# Reshaping a nanobody against a Pseudomonas DUF3077 protein

The target is a DUF3077 domain-containing protein from Pseudomonas: MKLKTTGVATFACDTPKGKVELLRVMPGLAAEEVLQDVVKMLSCMTELTRRAMARPDDVEVLMRSGYYLNGMAKALVEDLLLGLHGESGATAH

The starting nanobody, numbered sequentially along its chain: DVQLVESGGGLVQPGGSLRLSCAASESISTFLYVAWYRQGPGEQRELVAVIWNSGSTNYADSVKGRFTISRDNAKNMVYLLMSNLRPEDTAVYYCNRPGNRPWGQGTQVTVSS

The two are predicted to dock like this:
């Protein structure tokens, strides 16, 4: 089966008034390509965290950047998980 | 073995409302998500709505603003409140969770036109 994104999952950003959905996963993206991008996002987050530990004056901007990358990566993985059940073609009966 | 049983379907007029129920035999709070899917006549099954263990929800564009997914962890129930129903919402509705569980029997929703 060629797993694709469903387009249902979103990145919601926390605000004082509650969560605001900033971004939605586009439907129909091939899972392998999406997962490669997620790996790149996770690699960027690792580097941002490392630099934040080494540069106290830059912590806020570096961690804020990681927050958005984390939200996007999480939404992509969540969307692919939702697609696994639908794309398996497993039908009851 | 954890089973999810759909109920609450029926025949409804366009513009009407229904609430579907998804009953679990064990705690639903341990699942990463519970989601509703539907399969119309001659169509592929499509994702309709999801509720994540965090309480966050997502919806397919075709139902956004009309359907509401919710849960009651104490009763091990997930609900789909469907409002302003349209003939194209006619389908067998299924709930499911992460993992390799087979689909349940579903519950038929028919919106008479």
């Amino acid at each position: 089966m060629k797993l694709k994104t469903t387009g249902v999952a979103t990145f919601a950003c926390d605000t004082p008034k509650g969560k605001v959905e900033l971004l939605r996963v586009m439907p129909g993206l091939a899972a392998e390509e999406v997962l490669q991008d997620v790996v790149k996002m996770l690699s960027c987050m690792t580097e941002l965290t490392r630099r934040a530990m080494a540069r106290p004056d830059d912590v806020e901007v570096l961690m804020r950047s990681g927050y958005y990358l984390n939200g996007m990566a999480k939404a992509l993985v969540e969307d692919l998980l939702l697609g696994l059940h639908g794309e398996s073609g497993a039908t009851a009966h | 073995d954890v089973q999810l049983v759909e109920s609450g379907g029926g025949l409804v007029q366009p513009g009407g409302s229904l609430r579907l129920s998804c009953a679990a035999s064990e705690s639903i709070s341990t699942f990463l998500y519970v989601a509703w899917y539907r399969q119309g006549p001659g169509e592929q099954r499509e994702l309709v709505a999801v509720i994540w263990n965090s309480g966050s929800t997502n919806y397919a564009d075709s139902v956004k603003g009309r359907f509401t997914i919710s849960r009651d962890n104490a009763k091990n129930m997930v609900y789909l409140l469907m409002s302003n129903l349209r003939p194209e919402d006619t389908a067998v509705y299924y709930c499911n969770r992460p993992g390799n569980r087979p689909w349940g029997q579903g519950t038929q929703v028919t919106v008479s036109s």

All structures and effects on binding described here are computed, not measured.

## CDR3 and CDR2

The first mutant puts tyrosine in place of the binder's Asn100, which has no lasting contact, and lysine in place of Arg101, which grazes target His85. Its predicted affinity comes out about even with the starting design, which remains the reference, the best design so far and the base for further edits. Tyr100 only brushes target His85 and Lys101 rests against target Thr91, contacts probably too peripheral to matter.

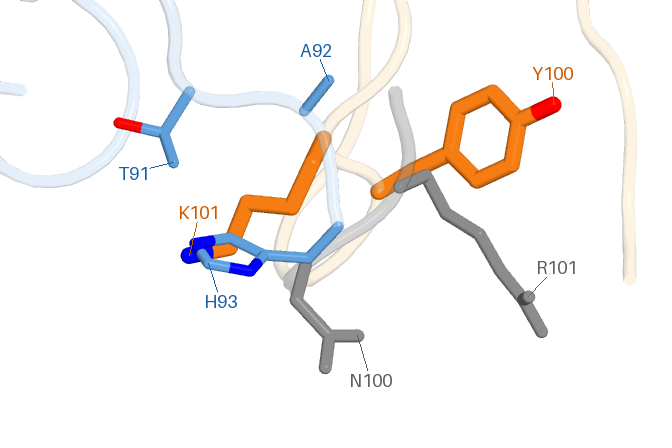
Tyrosine and lysine in place of Asn100 and Arg101, with old side chains gray, new ones orange, and target Thr91, Ala92 and His93 blue. Here and below, any dashes link polar atoms that lie close in one sampled model; the text follows the consensus of the predictions, so the two can differ.

Next come arginine in place of Ser56, proline in place of Gly99 and glutamine in place of Asn100. Ser56 skims target Lys19, Gly99 skims target His85, and Asn100 has no steady partner. The calculations predict stronger binding, and this mutant becomes the reference. Arg56 forms a salt bridge with target Glu78 and a hydrogen bond to the backbone of target Thr10, though it sits near the like-charged target Lys74. Gln100 hydrogen-bonds to the target's Leu84 backbone and lies against its His85. Either longer side chain could explain the gain.

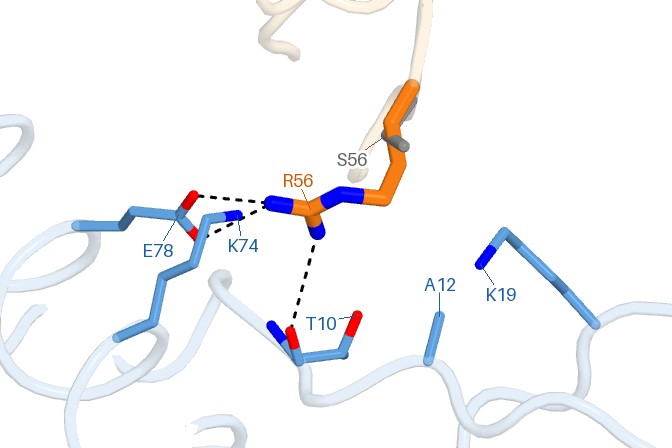
Arginine in place of Ser56, near target Thr10, Lys74 and Glu78.

## Around target Leu82 and His85

Glutamate goes in place of Tyr33 in CDR1, and serine in place of Val50 in CDR2. Both old residues press against target Leu82, and the tyrosine also meets the target's His85 and hydrogen-bonds to its Leu81 backbone. With these edits, the modelled complex weakens greatly. No reliable pose emerges, but polar side chains plausibly make a poor cover for a hydrophobic leucine.

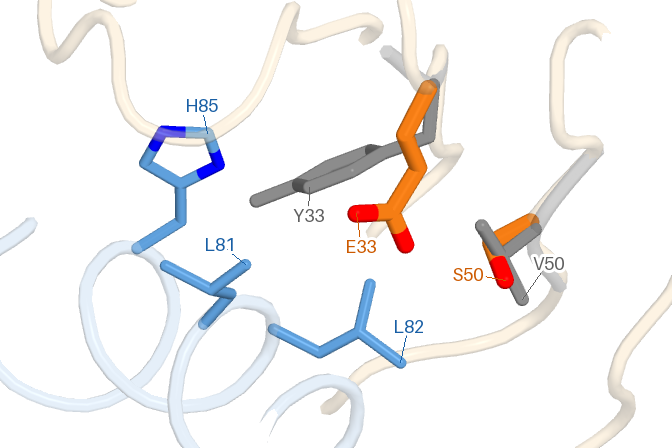
Glutamate and serine in place of Tyr33 and Val50, overlaid on the reference pose beside target Leu81, Leu82 and His85.

Another mutant has phenylalanine in place of that same Tyr33 and threonine in place of Asn96, a CDR3 residue lying against target His85. Its predicted association is favored over the reference, so both edits carry forward. Phe33 gives up the backbone hydrogen bond but still covers target Leu82 and His85, while Thr96 both touches and hydrogen-bonds to that histidine. The ring appears to matter more than its hydroxyl, although the two edits share the credit.

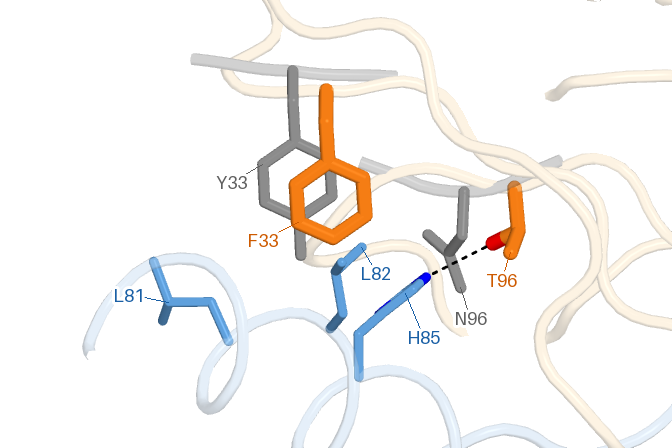
Phenylalanine and threonine in place of Tyr33 and Asn96, with target Leu81, Leu82 and His85.

Now take tryptophan in place of Tyr59, which grazes target Val8, and leucine in place of Arg97, whose backbone hydrogen-bonds to target His85. Put simply, this mutant is expected to bind worse. Trp59 adds no real contact, Leu97 loses the hydrogen bond, and binder Trp103 leaves the histidine. A side-chain edit may thus disturb a backbone contact by shifting the loop.

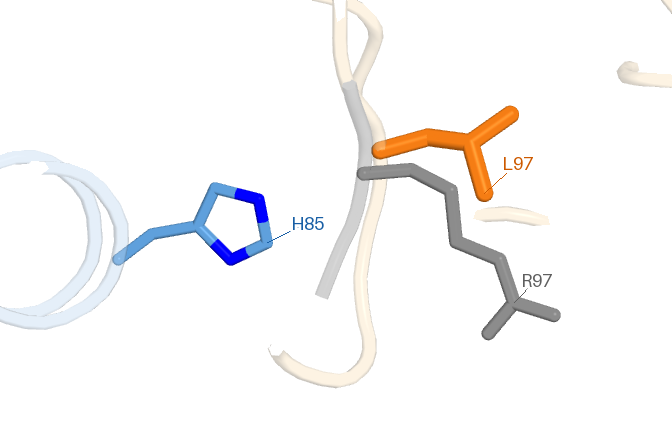
Leucine in place of Arg97, beside target His85.

Leucine in place of Arg97 is then paired with tyrosine in place of Thr96, changing two hydrogen-bond partners of target His85. Computed affinity falls far behind the reference. Tyr96 still bonds to the histidine, but Leu97 and binder Phe33 both lose touch with it. The bulky tyrosine may crowd its neighbors.

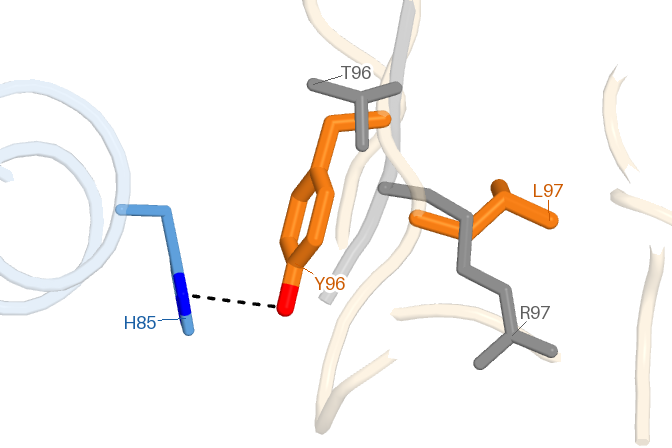
Tyrosine and leucine in place of Thr96 and Arg97, at target His85.

The next mutant carries tyrosine in place of Phe33, which covers target Leu82 and His85, and serine in place of Arg56, the partner of target Thr10 and Glu78. The calculations predict much weaker binding. Tyr33 keeps only the leucine contact, and Ser56 holds nothing steadily. Serine is short and uncharged, so the missing salt bridge is a likely contributor.

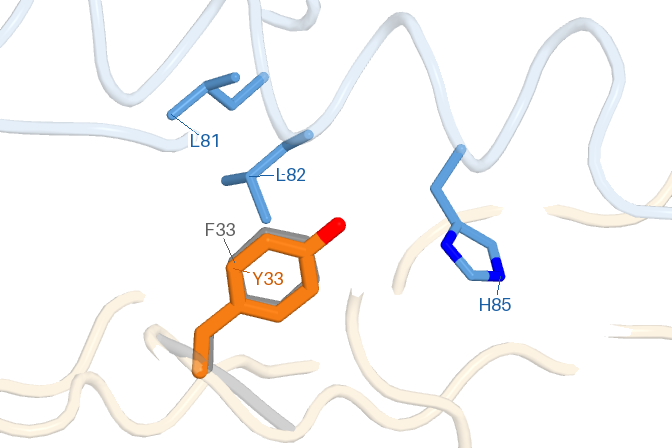
Tyrosine in place of Phe33, with target Leu81, Leu82 and His85.

Methionine in place of Leu32, alanine in place of Val50 and tryptophan in place of Arg97 arrive together. The old residues respectively graze target Leu81, lean on target Leu82 and bond through the backbone to target His85. Owing to these edits, the modelled complex weakens sharply. Met32 remains marginal and Ala50 still reaches its leucine, but Trp97 loses the backbone bond, and binder Arg56 loses its bond to target Thr10. Those losses and alanine's thinner packing may all contribute.

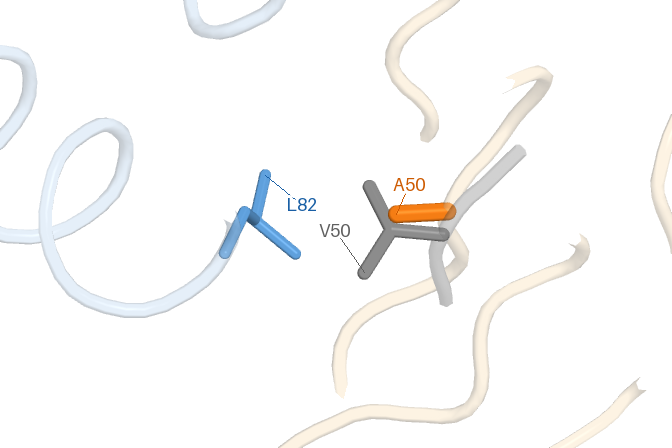
Alanine in place of Val50, against target Leu82.

## Target Thr10, Glu78 and their surroundings

Here tyrosine stands in place of Phe33, glutamate in place of Asn58 and asparagine in place of Tyr59. Phe33 covers target Leu82 and His85, while Asn58 hydrogen-bonds to target Thr10 and rests on target Val8, which Tyr59 only brushes. Predicted association is strongly disfavored relative to the reference. With no dependable pose, one can only suspect that Glu58 is repelled by target Glu21 or Glu78.

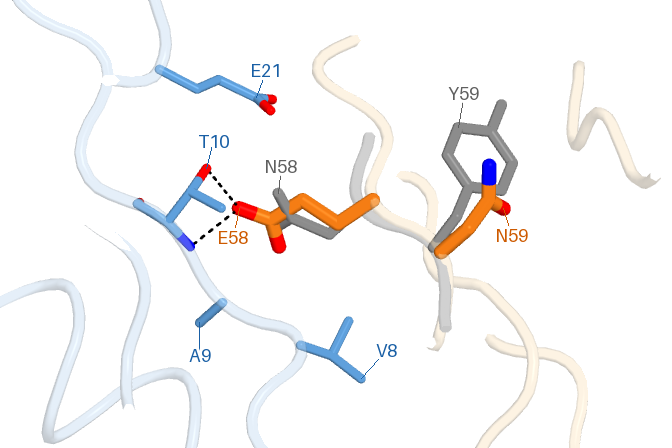
Glutamate and asparagine in place of Asn58 and Tyr59, near target Val8, Thr10 and Glu21.

Consider serine in place of Arg56, which engages target Thr10 and Glu78, with asparagine in place of Thr96, which bonds to target His85. The upshot is far worse predicted binding. Ser56 has no lasting contact and Asn96 scarcely reaches the histidine, suggesting that two separate parts of the interface loosen at once.

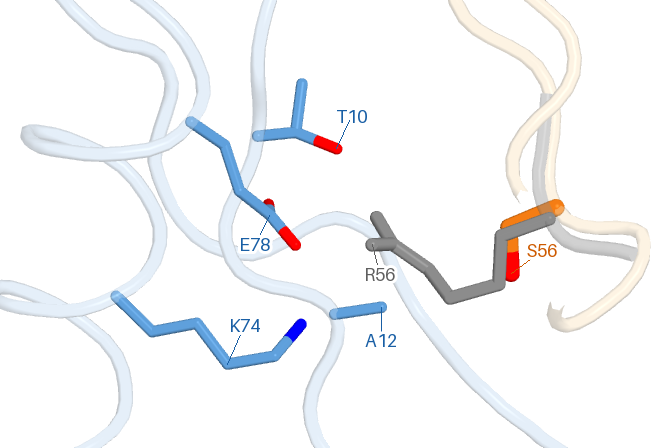
Serine in place of Arg56, with target Thr10, Ala12, Lys74 and Glu78.

Aspartate in place of Ser54 and arginine in place of Pro99 alter two residues with no steady target contact. Predicted affinity comes out ahead, making this mutant the reference. Asp54 just reaches target Lys74, and Arg99 skims target His85. Binder Asn58 gains a hydrogen bond to target Glu21, while binder Arg56 loses its bond to target Thr10. The aspartate might ease repulsion between that arginine and the target's lysine, but such light contacts do not settle the cause.

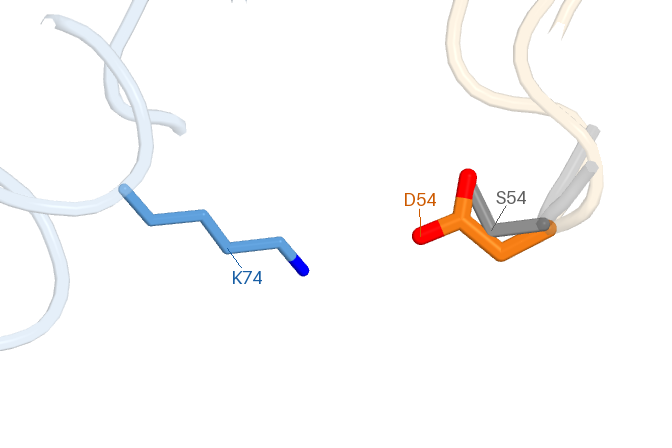
Aspartate in place of Ser54, near target Lys74.

This reference receives serine in place of Arg56, asparagine in place of Thr96 and alanine in place of Pro98. Arg56 pairs with target Glu78, and Thr96 bonds to target His85, which Pro98 grazes. The calculations predict a large loss of binding. No trustworthy pose results, but the outcome echoes the earlier mutant with Ser56 and Asn96.

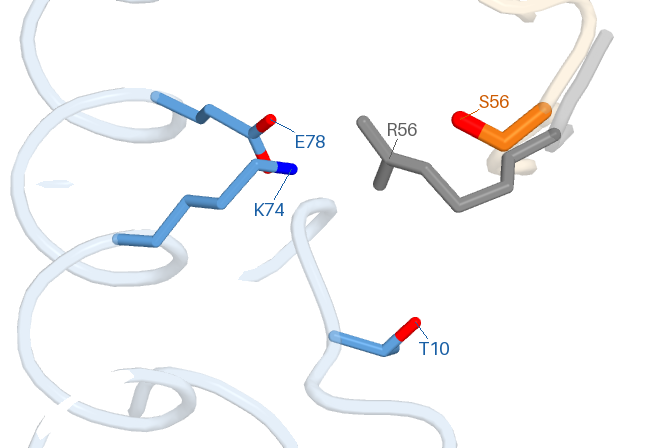
Serine in place of Arg56, beside target Thr10, Lys74 and Glu78.

Tyrosine in place of Phe33, which lies on target Leu82 and His85, now accompanies asparagine in place of Tyr59, which brushes target Val8. With this pair, the modelled complex weakens. The contacts are unchanged and offer no explanation. The drop is smaller than when Glu58 is also present, hinting that the glutamate carries its own cost, although the references differ.

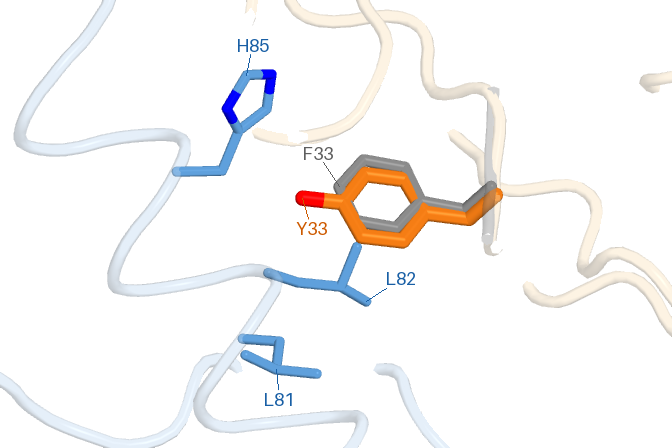
Tyrosine in place of Phe33, facing target Leu81, Leu82 and His85.

Another mutant combines lysine in place of Arg56, histidine in place of Asn58 and histidine in place of Arg101. Arg56 pairs with target Glu78, Asn58 engages target Val8, Ala9, Thr10 and Glu21, and Arg101 grazes target Ser88. Its computed association is heavily disfavored. Lys56 makes no salt bridge despite keeping the charge. His58 gains contact with target Glu78 but lacks the bond to target Glu21, and binder Phe33 slips off target Leu82. These losses seem to outweigh a new hydrogen bond from His101 to the target's His93 backbone.

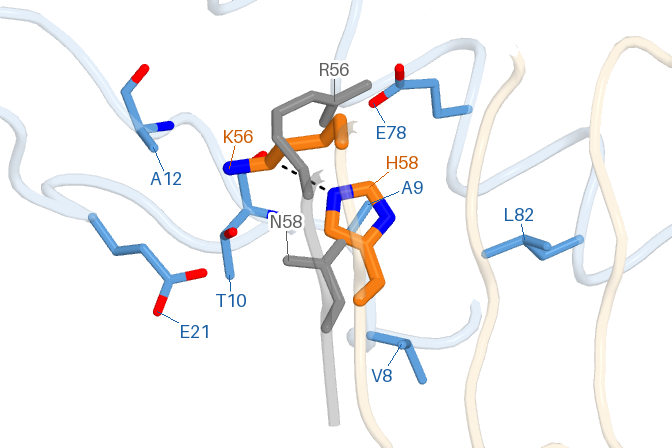
Lysine and histidine in place of Arg56 and Asn58, among target Thr10, Glu21, Glu78 and Leu82.

## The rings facing the target helix

Next are isoleucine in place of both Leu32 and Phe33, and lysine in place of Arg101. Phe33 covers target Leu82 and His85, whereas Leu32 and Arg101 merely skim target Leu81 and Ser88, respectively. In short, this mutant is expected to bind far worse. It yields no convincing pose, but a branched isoleucine may be a poor substitute for a flat ring.

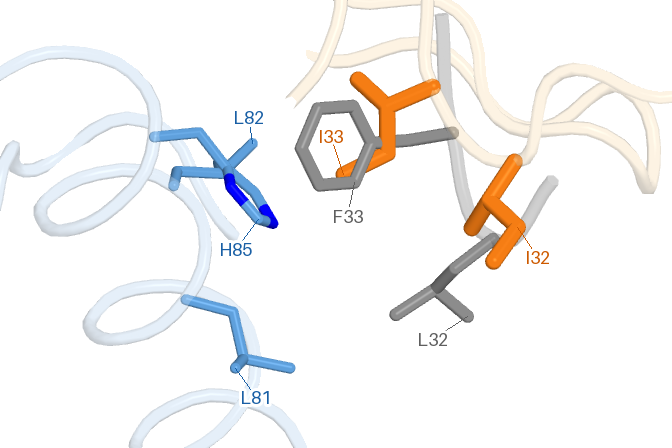
Isoleucine in place of Leu32 and Phe33, with target Leu81, Leu82 and His85.

Glutamate in place of Trp52 comes with tyrosine in place of Arg56 and serine in place of Pro98. Trp52 spans target Glu78 and Leu82, Arg56 pairs with the same glutamate, and Pro98 brushes target His85. Predicted affinity lands far behind the reference. The pose is uncertain, but removing a large ring and a positive charge while adding an acid beside target Glu78 is a plausible cause.

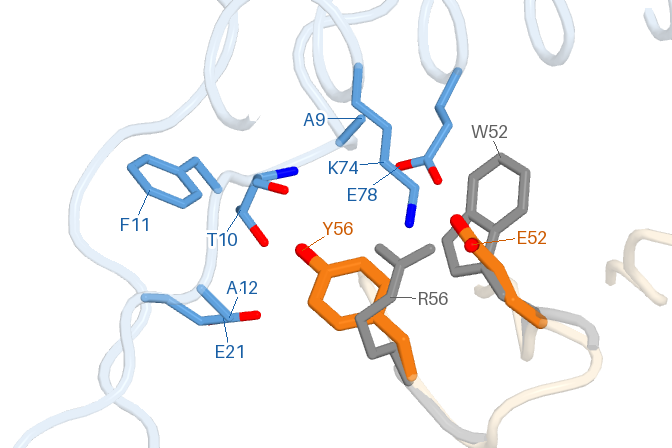
Glutamate and tyrosine in place of Trp52 and Arg56, overlaid on the reference pose near target Thr10, Lys74 and Glu78.

## The whole interface

The best design differs from the start at Phe33, Asp54, Arg56, Thr96, Arg99 and Gln100: DVQLVESGGGLVQPGGSLRLSCAASESISTFLFVAWYRQGPGEQRELVAVIWNDGRTNYADSVKGRFTISRDNAKNMVYLLMSNLRPEDTAVYYCTRPRQRPWGQGTQVTVSS

It is predicted to bind far better than the starting nanobody, with moderate confidence in the modelled interface.

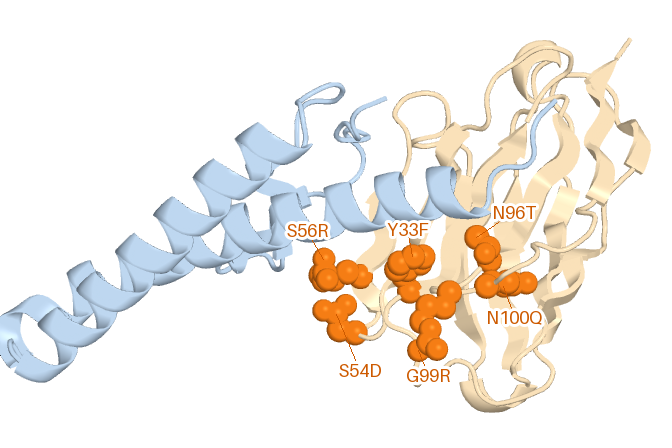
The final complex, with the target pale blue, the binder pale orange and side chains that differ from the start as orange spheres.

The predictions favor a hydrophobic cover for target Leu82, supplied by binder Phe33, Leu47, Val50 and Trp52. At target His85, they favor the binder's compact, hydrogen-bonding Thr96 and the backbone contact of its Arg97. In CDR2, they favor Arg56 opposite target Glu78, a neutral Asn58 bonding to target Thr10 and Glu21, and possibly an acid near target Lys74. The unedited framework adds salt bridges from Asp61 to target Arg24 and from Lys64 to target Glu21.

Because every mutant combines edits, these preferences are inferences. With that caution, the predictions argue against acids at binder positions 33, 52 and 58, shrinking Val50, placing a bulky ring at 96, and replacing Arg56 or Arg97.